# A nanobody against the selenium metabolism protein YedF

The target was the bacterial sulfurtransferase-like selenium metabolism protein YedF.

Target sequence: MGEQPAPSCQAPAAGPRVVAMVASDRFGEGEEELGRILMRAFIKTLKDVDPRPGKVIFANAGVRLTTEGSDLIDDIRALESGGVEIISCGTCLDYYRLLDKLQVGVASNMYEIASTLVQADRIVRP

Starting nanobody, numbered sequentially along the chain: EVQLVESGGGLVQAGGSLGLSCSASGLTFSDNWMGWYRQAPGKQREFVARISTRGNTNYADTVKGRFTISRDNAKNTVYLQMNSLKPEDTAVYYCSSMIDTGPPYWGQGTLVTVSS

The two are predicted to dock like this:
């Protein structure tokens, strides 16, 4: 690996580095239907909160939200278009046989995911 | 020491085909996700294709249907078959390897030039 400017060599965003860790397709624990309703609402609302997360990571069952069949693809694409990095766990995508069905963001590994979480100023885990 | 060595690059006419290979050493090949990235002059390195340890594949939209990634675990080799080549496919192509718990490793790259 040679020297390369960081992908964010533009001026850093003001404020804390906020990372959302979406590790399920359900918000919290409890009734499955309610959990899915709440997760959809959470994702749809992210574009309007301040500070907005700079990165949203999808792992475990959460990778179902970034792949074919999800009704949130357009909302997550809107976040990505607005400058939010969208990251899905590659091992998780592969496990669920969704790797070729990823519709938004990039696949990454646990090394990058853990590094991102450790470097975050705030972590939101719905 | 991990080493990734790409080969098969060269000059090819638009519409033609070219096969790249990448030989890996110093790693347990079957435990690694293997991939191809490319970097055109003046542009950032971009994802082209990857193949998981289970053999599942993922492609950039710009190459889907034209490029095929495959692996031969017995030979510690990953391949990229490139068909219907276009001038915009001109780039240095890099092999990558990655386990879930570590940073990626990269090869030195092989140049592919597609002339019109």
């Amino acid at each position: 690996m040679g020297e390369q400017p960081a992908p964010s060599c533009q001026a850093p965003a003001a404020g804390p580095r906020v990372v959302a860790m979406v590790a399920s397709d359900r918000f919290g624990e409890g009734e499955e239907e309610l959990g899915r309703i709440l997760m959809r609402a959470f994702i749809k609302t992210l574009k309007d909160v301040d500070p907005r997360p700079g990165k949203v990571i999808f792992a475990n069952a959460g990778v179902r939200l970034t792949t074919e069949g999800s009704d949130l693809i357009d909302d997550i694409r809107a976040l990505e278009s607005g400058g939010v990095e969208i990251i899905s766990c590659g091992t998780c995508l592969d496990y669920y046989r969704l790797l070729d069905k990823l519709q938004v963001g990039v696949a990454s590994n646990m090394y990058e995911i853990a590094s991102t979480l450790v470097q975050a100023d705030r972590i939101v885990r719905p | 020491e991990v080493q990734l060595v790409e080969s098969g690059g060269g000059l090819v006419q638009a519409g033609g085909s070219l096969g790249l290979s990448c030989s890996a050493s110093g790693l347990t090949f079957s435990d690694n996700w293997m991939g191809w990235y490319r970097q055109a002059p003046g542009k950032q390195r971009e994802f082209v294709a990857r193949i998981s340890t289970r053999g599942n594949t993922n492609y950039a939209d710009t190459v889907k249907g034209r490029f095929t990634i495959s692996r031969d675990n017995a030979k510690n080799t990953v391949y990229l078959q490139m068909n219907s080549l276009k001038p915009e496919d001109t780039a240095v192509y890099y092999c990558s390897s990655m386990i879930d718990t570590g940073p990626p490793y990269w090869g030195q790259g092989t140049l592919v030039t597609v002339s019109s």

Nothing here was measured; all structures and effects on binding are predictions.

## CDR2 and the center of CDR3

The first trial introduced R50I/D100E. Binder R50 had hydrogen-bonded to the backbone of target A107, while binder D100 had bonded to target T91 and the N109–Y111 segment. Predicted binding was improved, and the double mutant became the parent sequence. I50 made no steady contact, but E100 kept the aspartate's bonds and added packing against target N109, and binder N58 gained a bond to the target L99 backbone. The longer glutamate may have fitted better, although neither mutation was tested alone.

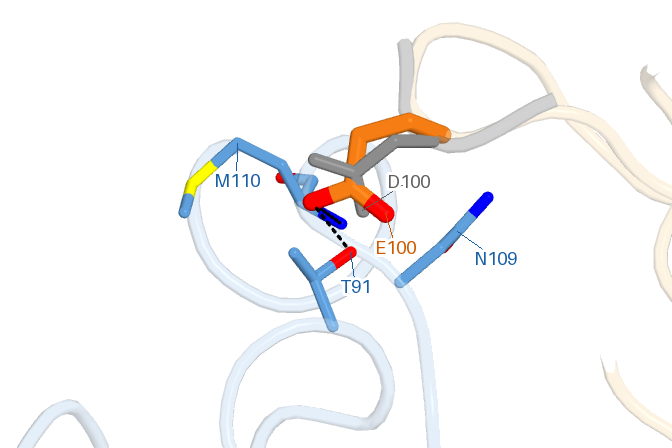
Binder mutation D100E, with the old side chain in gray, the new one in orange and target T91, N109 and M110 in blue. In every panel, a dashed line is a polar contact in that particular model; the text goes by what most predictions agree on, which may be fewer bonds.

E100F/P103A replaced that extensively bonded glutamate and a proline that had rested against target Y111. Predicted affinity decreased sharply. No reliable binding geometry emerged, so the explanation is tentative: phenylalanine could not supply the glutamate's side-chain hydrogen bonds, and alanine offered less packing surface.

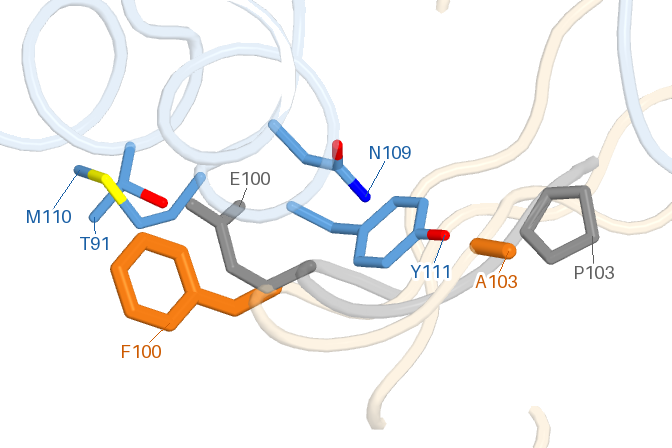
Binder mutations E100F/P103A beside target T91, N109, M110 and Y111.

T101M altered a residue that had only grazed target N109 and Y111. The predicted effect was negative. Methionine brushed the same two residues, leaving the loss unexplained by contacts.

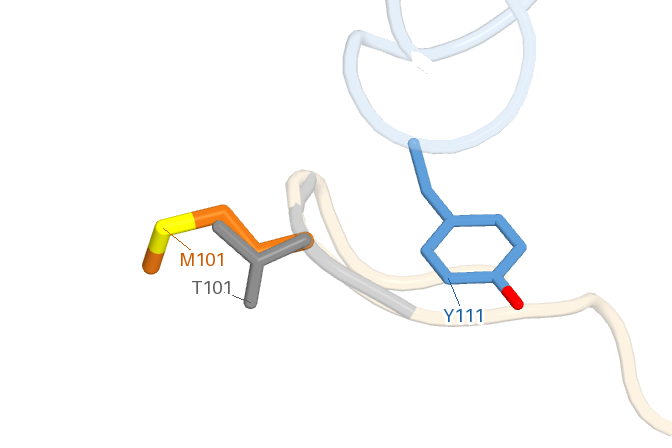
Binder mutation T101M near target Y111.

## CDR1 and the loop beside target Y111

W33H/G102Y changed two loops. In CDR1, W33 had packed against target G90, D94 and L99; in CDR3, the G102 backbone had bonded to target N109. Predicted binding was much weaker, and the complex could not be modelled with confidence. Losing the broad indole surface was a plausible cause, though the tyrosine may have contributed.

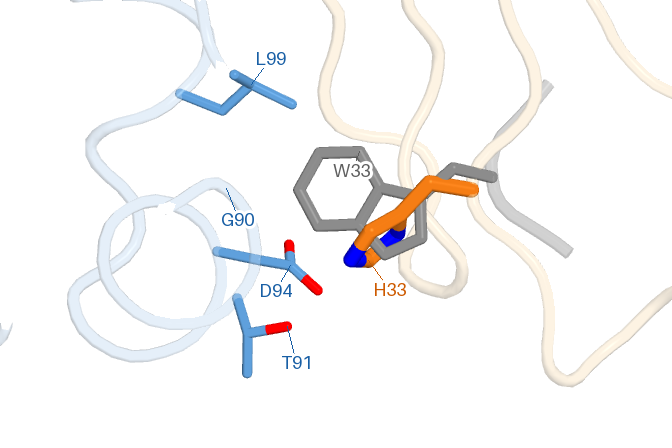
Binder mutation W33H with target G90, T91, D94 and L99.

E100I/P103L put aliphatic residues in place of the glutamate bonded to target T91 and the proline lying against target Y111. The pair was predicted to impair binding severely. The nanobody's placement became uncertain, perhaps because isoleucine left polar partners unsatisfied.

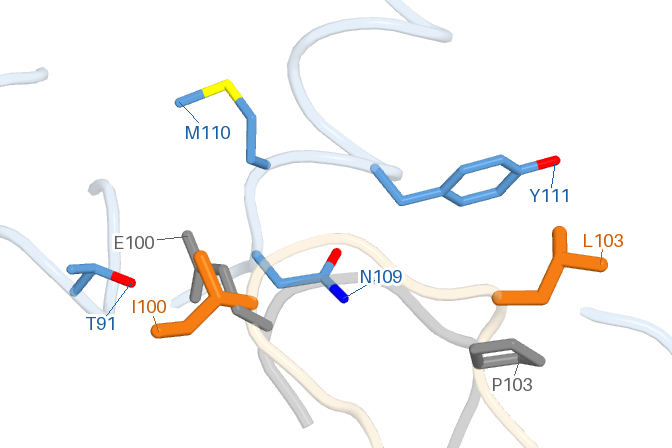
Binder mutations E100I/P103L with target T91, N109, M110 and Y111.

In the P103W trial, the proline touching target Y111 was changed alone. Predicted binding was greatly reduced. Tryptophan still packed against Y111, which suggested that proline's compact shape or its restraint of the loop mattered beyond the contact itself.

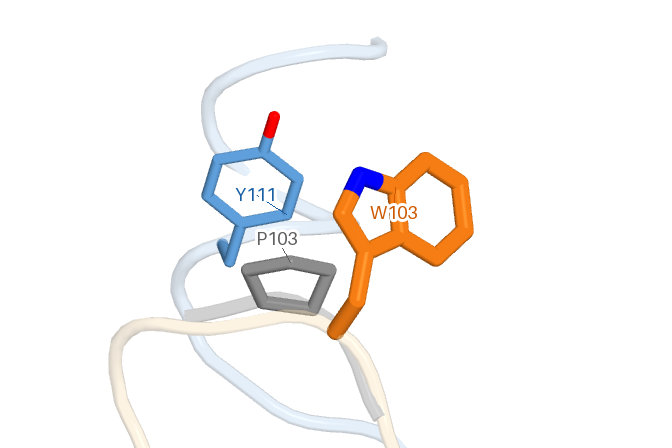
Binder mutation P103W beside target Y111.

G102E added a side chain where glycine had used its backbone to bond to target N109. Predicted binding was essentially unchanged, and the parent sequence was retained. That bond survived, as might be expected of a main-chain interaction, although binder E100 lost one bond to the target M110 backbone.

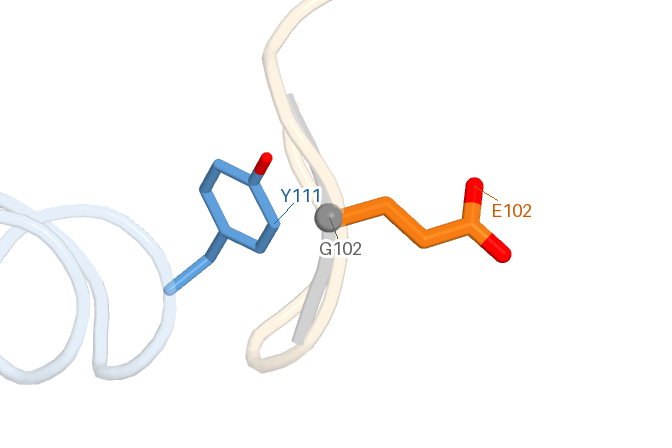
Binder mutation G102E near target Y111.

E100N/T101I exchanged the glutamate bound to target T91 and N109–Y111 together with its lightly touching neighbor. The predicted effect was strongly negative. There was no dependable model of the new contacts, but asparagine, though polar, may have lacked the necessary reach or charge.

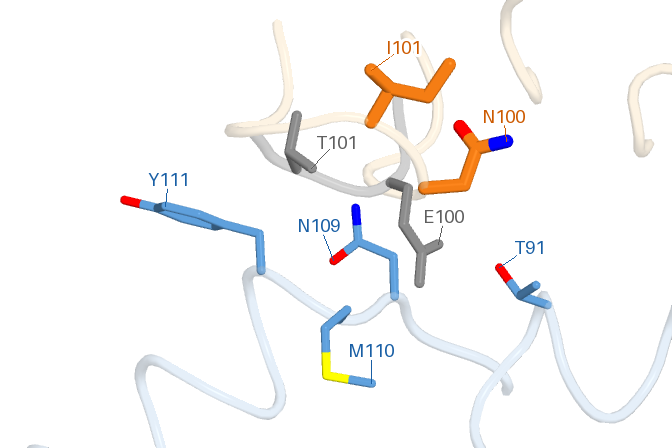
Binder mutations E100N/T101I with target T91, N109, M110 and Y111.

## The base of CDR3

S96T/M98W paired a serine that had no lasting target contact with a methionine that had packed against target S108 and N109. Predicted affinity increased, and both mutations entered the parent sequence. T96 likewise made no steady contact, while W98 packed against N109. The rigid indole may have fitted more snugly, or threonine may have supported the loop; the contacts did not settle which.

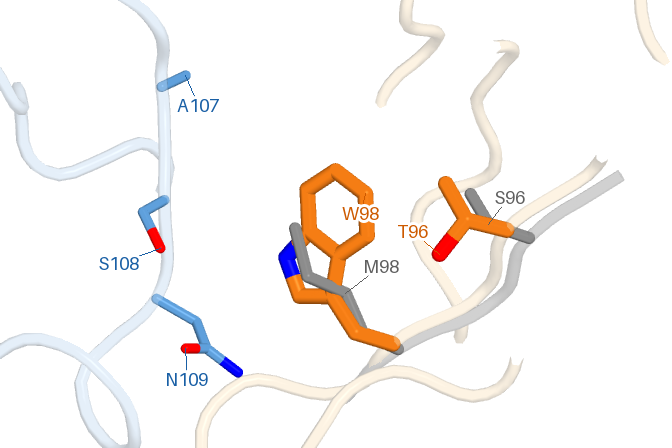
Binder mutations S96T/M98W with target A107, S108 and N109.

## The surface around target T91, D94 and L99

N56H/E100G replaced an asparagine that had bonded to target D94 and touched target L99, and removed the side chain bonded to target T91. Predicted binding was far weaker. H56 preserved the asparagine's contacts, and binder W98 gained packing against target S108, but G100 kept only a backbone bond to target M110. The dismantled network at position 100 was the likelier cause.

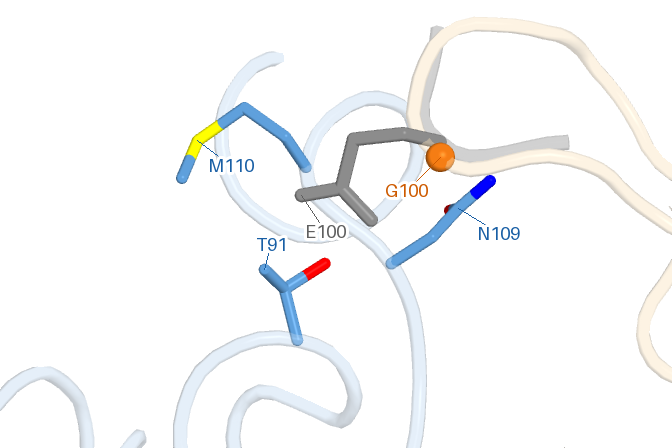
Binder mutation E100G with target T91, N109 and M110.

I50L/E100H changed the same glutamate along with I50, which by then packed against target L99. Predicted binding was reduced. Leucine kept that packing, and histidine reproduced the glutamate's hydrogen bonds while also packing against target T91, but binder N58 lost a bond to the target L102 backbone. The preserved network may explain why the penalty was milder than in other trials replacing E100.

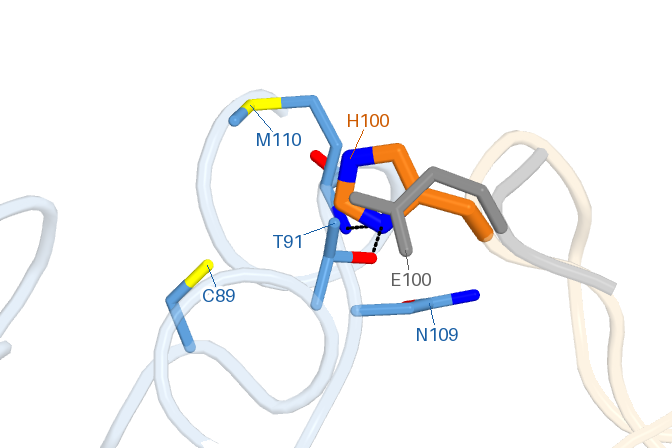
Binder mutation E100H with target C89, T91, N109 and M110.

Both mutations of S52G/N58Y lay in CDR2. S52 had hydrogen-bonded to target D94, and N58 had packed against target L99 and L102 and bonded to their backbones. This combination was predicted to impair binding. Tyrosine kept the packing, extended it to target G105 and bonded to that backbone instead. Glycine lost the D94 bond, and binder T57 lost its backbone bond to target D100. The new contacts apparently did not repay these losses.

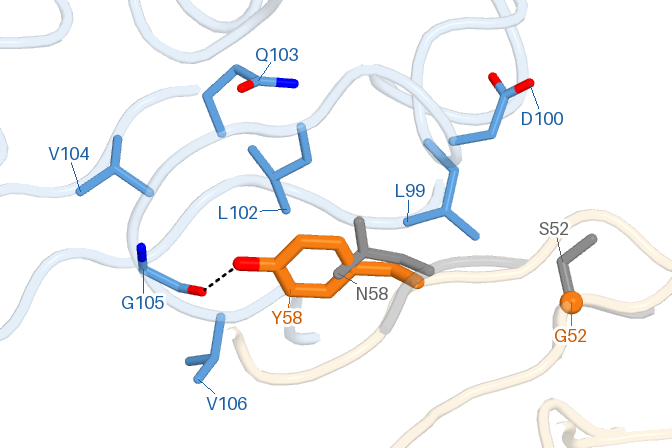
Binder mutations S52G/N58Y with target L99, D100 and L102 through V106.

I50T/S52I made the residue against target L99 polar and the residue bonded to target D94 nonpolar. Predicted affinity decreased markedly. T50 had no persistent contact, and I52 packed against D94 and L99 without a hydrogen bond. Binder N56 lost its contacts with both, and binder W33 no longer packed against D94. The branched isoleucine probably crowded a site suited to a small hydroxyl group.

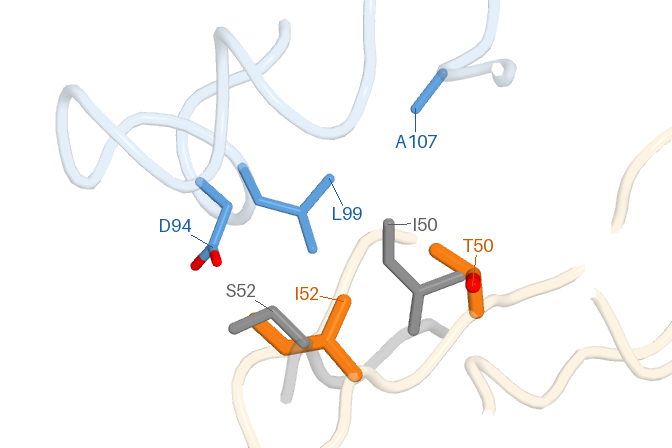
Binder mutations I50T/S52I with target D94, L99 and A107.

W33R changed only the tryptophan covering target G90, D94 and L99. The predicted effect was large and negative. Arginine touched G90 and bonded to the target S108 backbone, but gave up the other packing and formed no salt bridge with D94. A flexible cation seemed a poor substitute for a broad aromatic face.

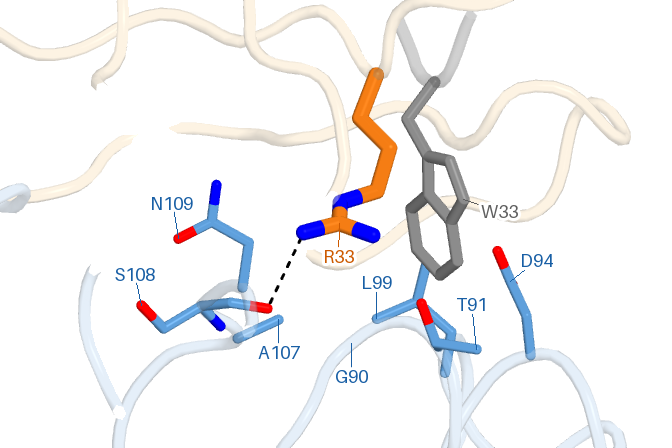
Binder mutation W33R with target G90, T91, D94, L99 and A107 through N109.

## The target strand at A107 and the interface rim

I50H placed an imidazole where isoleucine had leaned against target L99. Predicted binding was stronger, and the mutation joined the parent sequence. H50 packed against target A107, while binder N58 lost its bonds to the backbones of target L99 and L102. A compact, flat ring may have suited this strand well enough to outweigh those bonds.

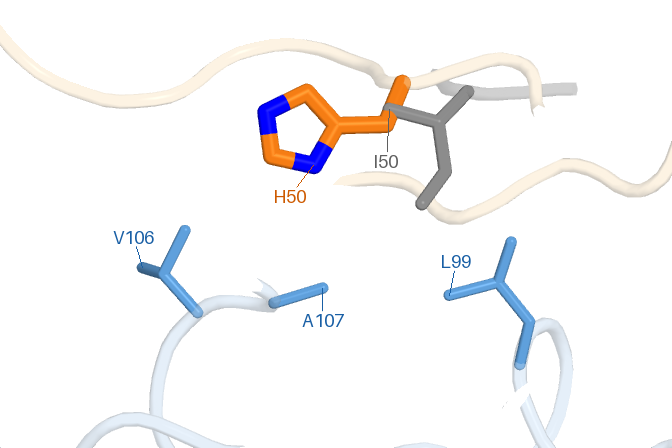
Binder mutation I50H with target L99, V106 and A107.

Y105W enlarged a CDR3 residue that had no regular contact with the target. Predicted binding was about the same, and the mutation was not kept. Tryptophan also formed no steady contact, consistent with a peripheral position.

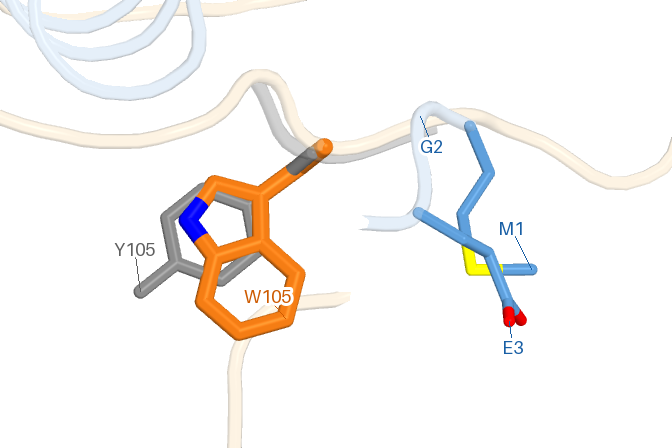
Binder mutation Y105W with target M1, G2 and E3.

## The interface as a whole

The best design carried R50H/S96T/M98W/D100E, and its predicted binding was much stronger than that of the starting nanobody, with a confidently modelled interface.

Final sequence: EVQLVESGGGLVQAGGSLGLSCSASGLTFSDNWMGWYRQAPGKQREFVAHISTRGNTNYADTVKGRFTISRDNAKNTVYLQMNSLKPEDTAVYYCTSWIETGPPYWGQGTLVTVSS

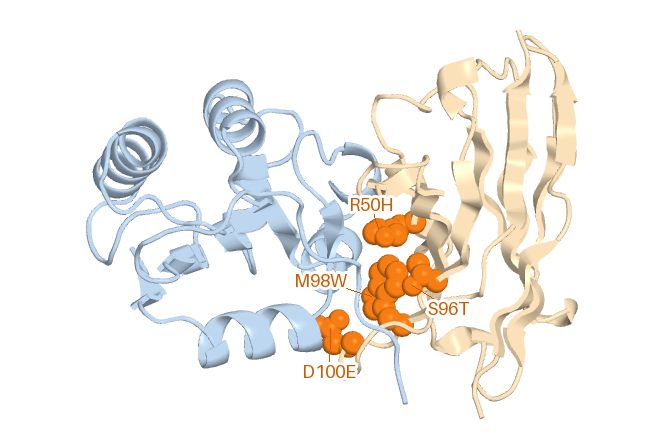
The final complex, with the target in pale blue, the binder in pale orange and side chains that differ from the start as orange spheres.

The predictions favored a binder that held two neighboring regions of YedF. At target T91 and N109–Y111, they favored glutamate at binder position 100, flanked by backbone hydrogen bonds from positions 99 and 102, with proline at 103 and the T96/W98 pair. Around target D94 and L99, they favored the broad ring of binder W33, small hydrogen-bonding side chains at 52 and 56, and retention of N58, with histidine at 50 meeting target A107.

Computed binding argued against replacing binder W33 with arginine, P103 with tryptophan or T101 with methionine. It also fell whenever E100 or S52 was replaced, although those trials always included a second mutation. Extra bulk from glutamate at 102 or tryptophan at 105 brought no predicted benefit.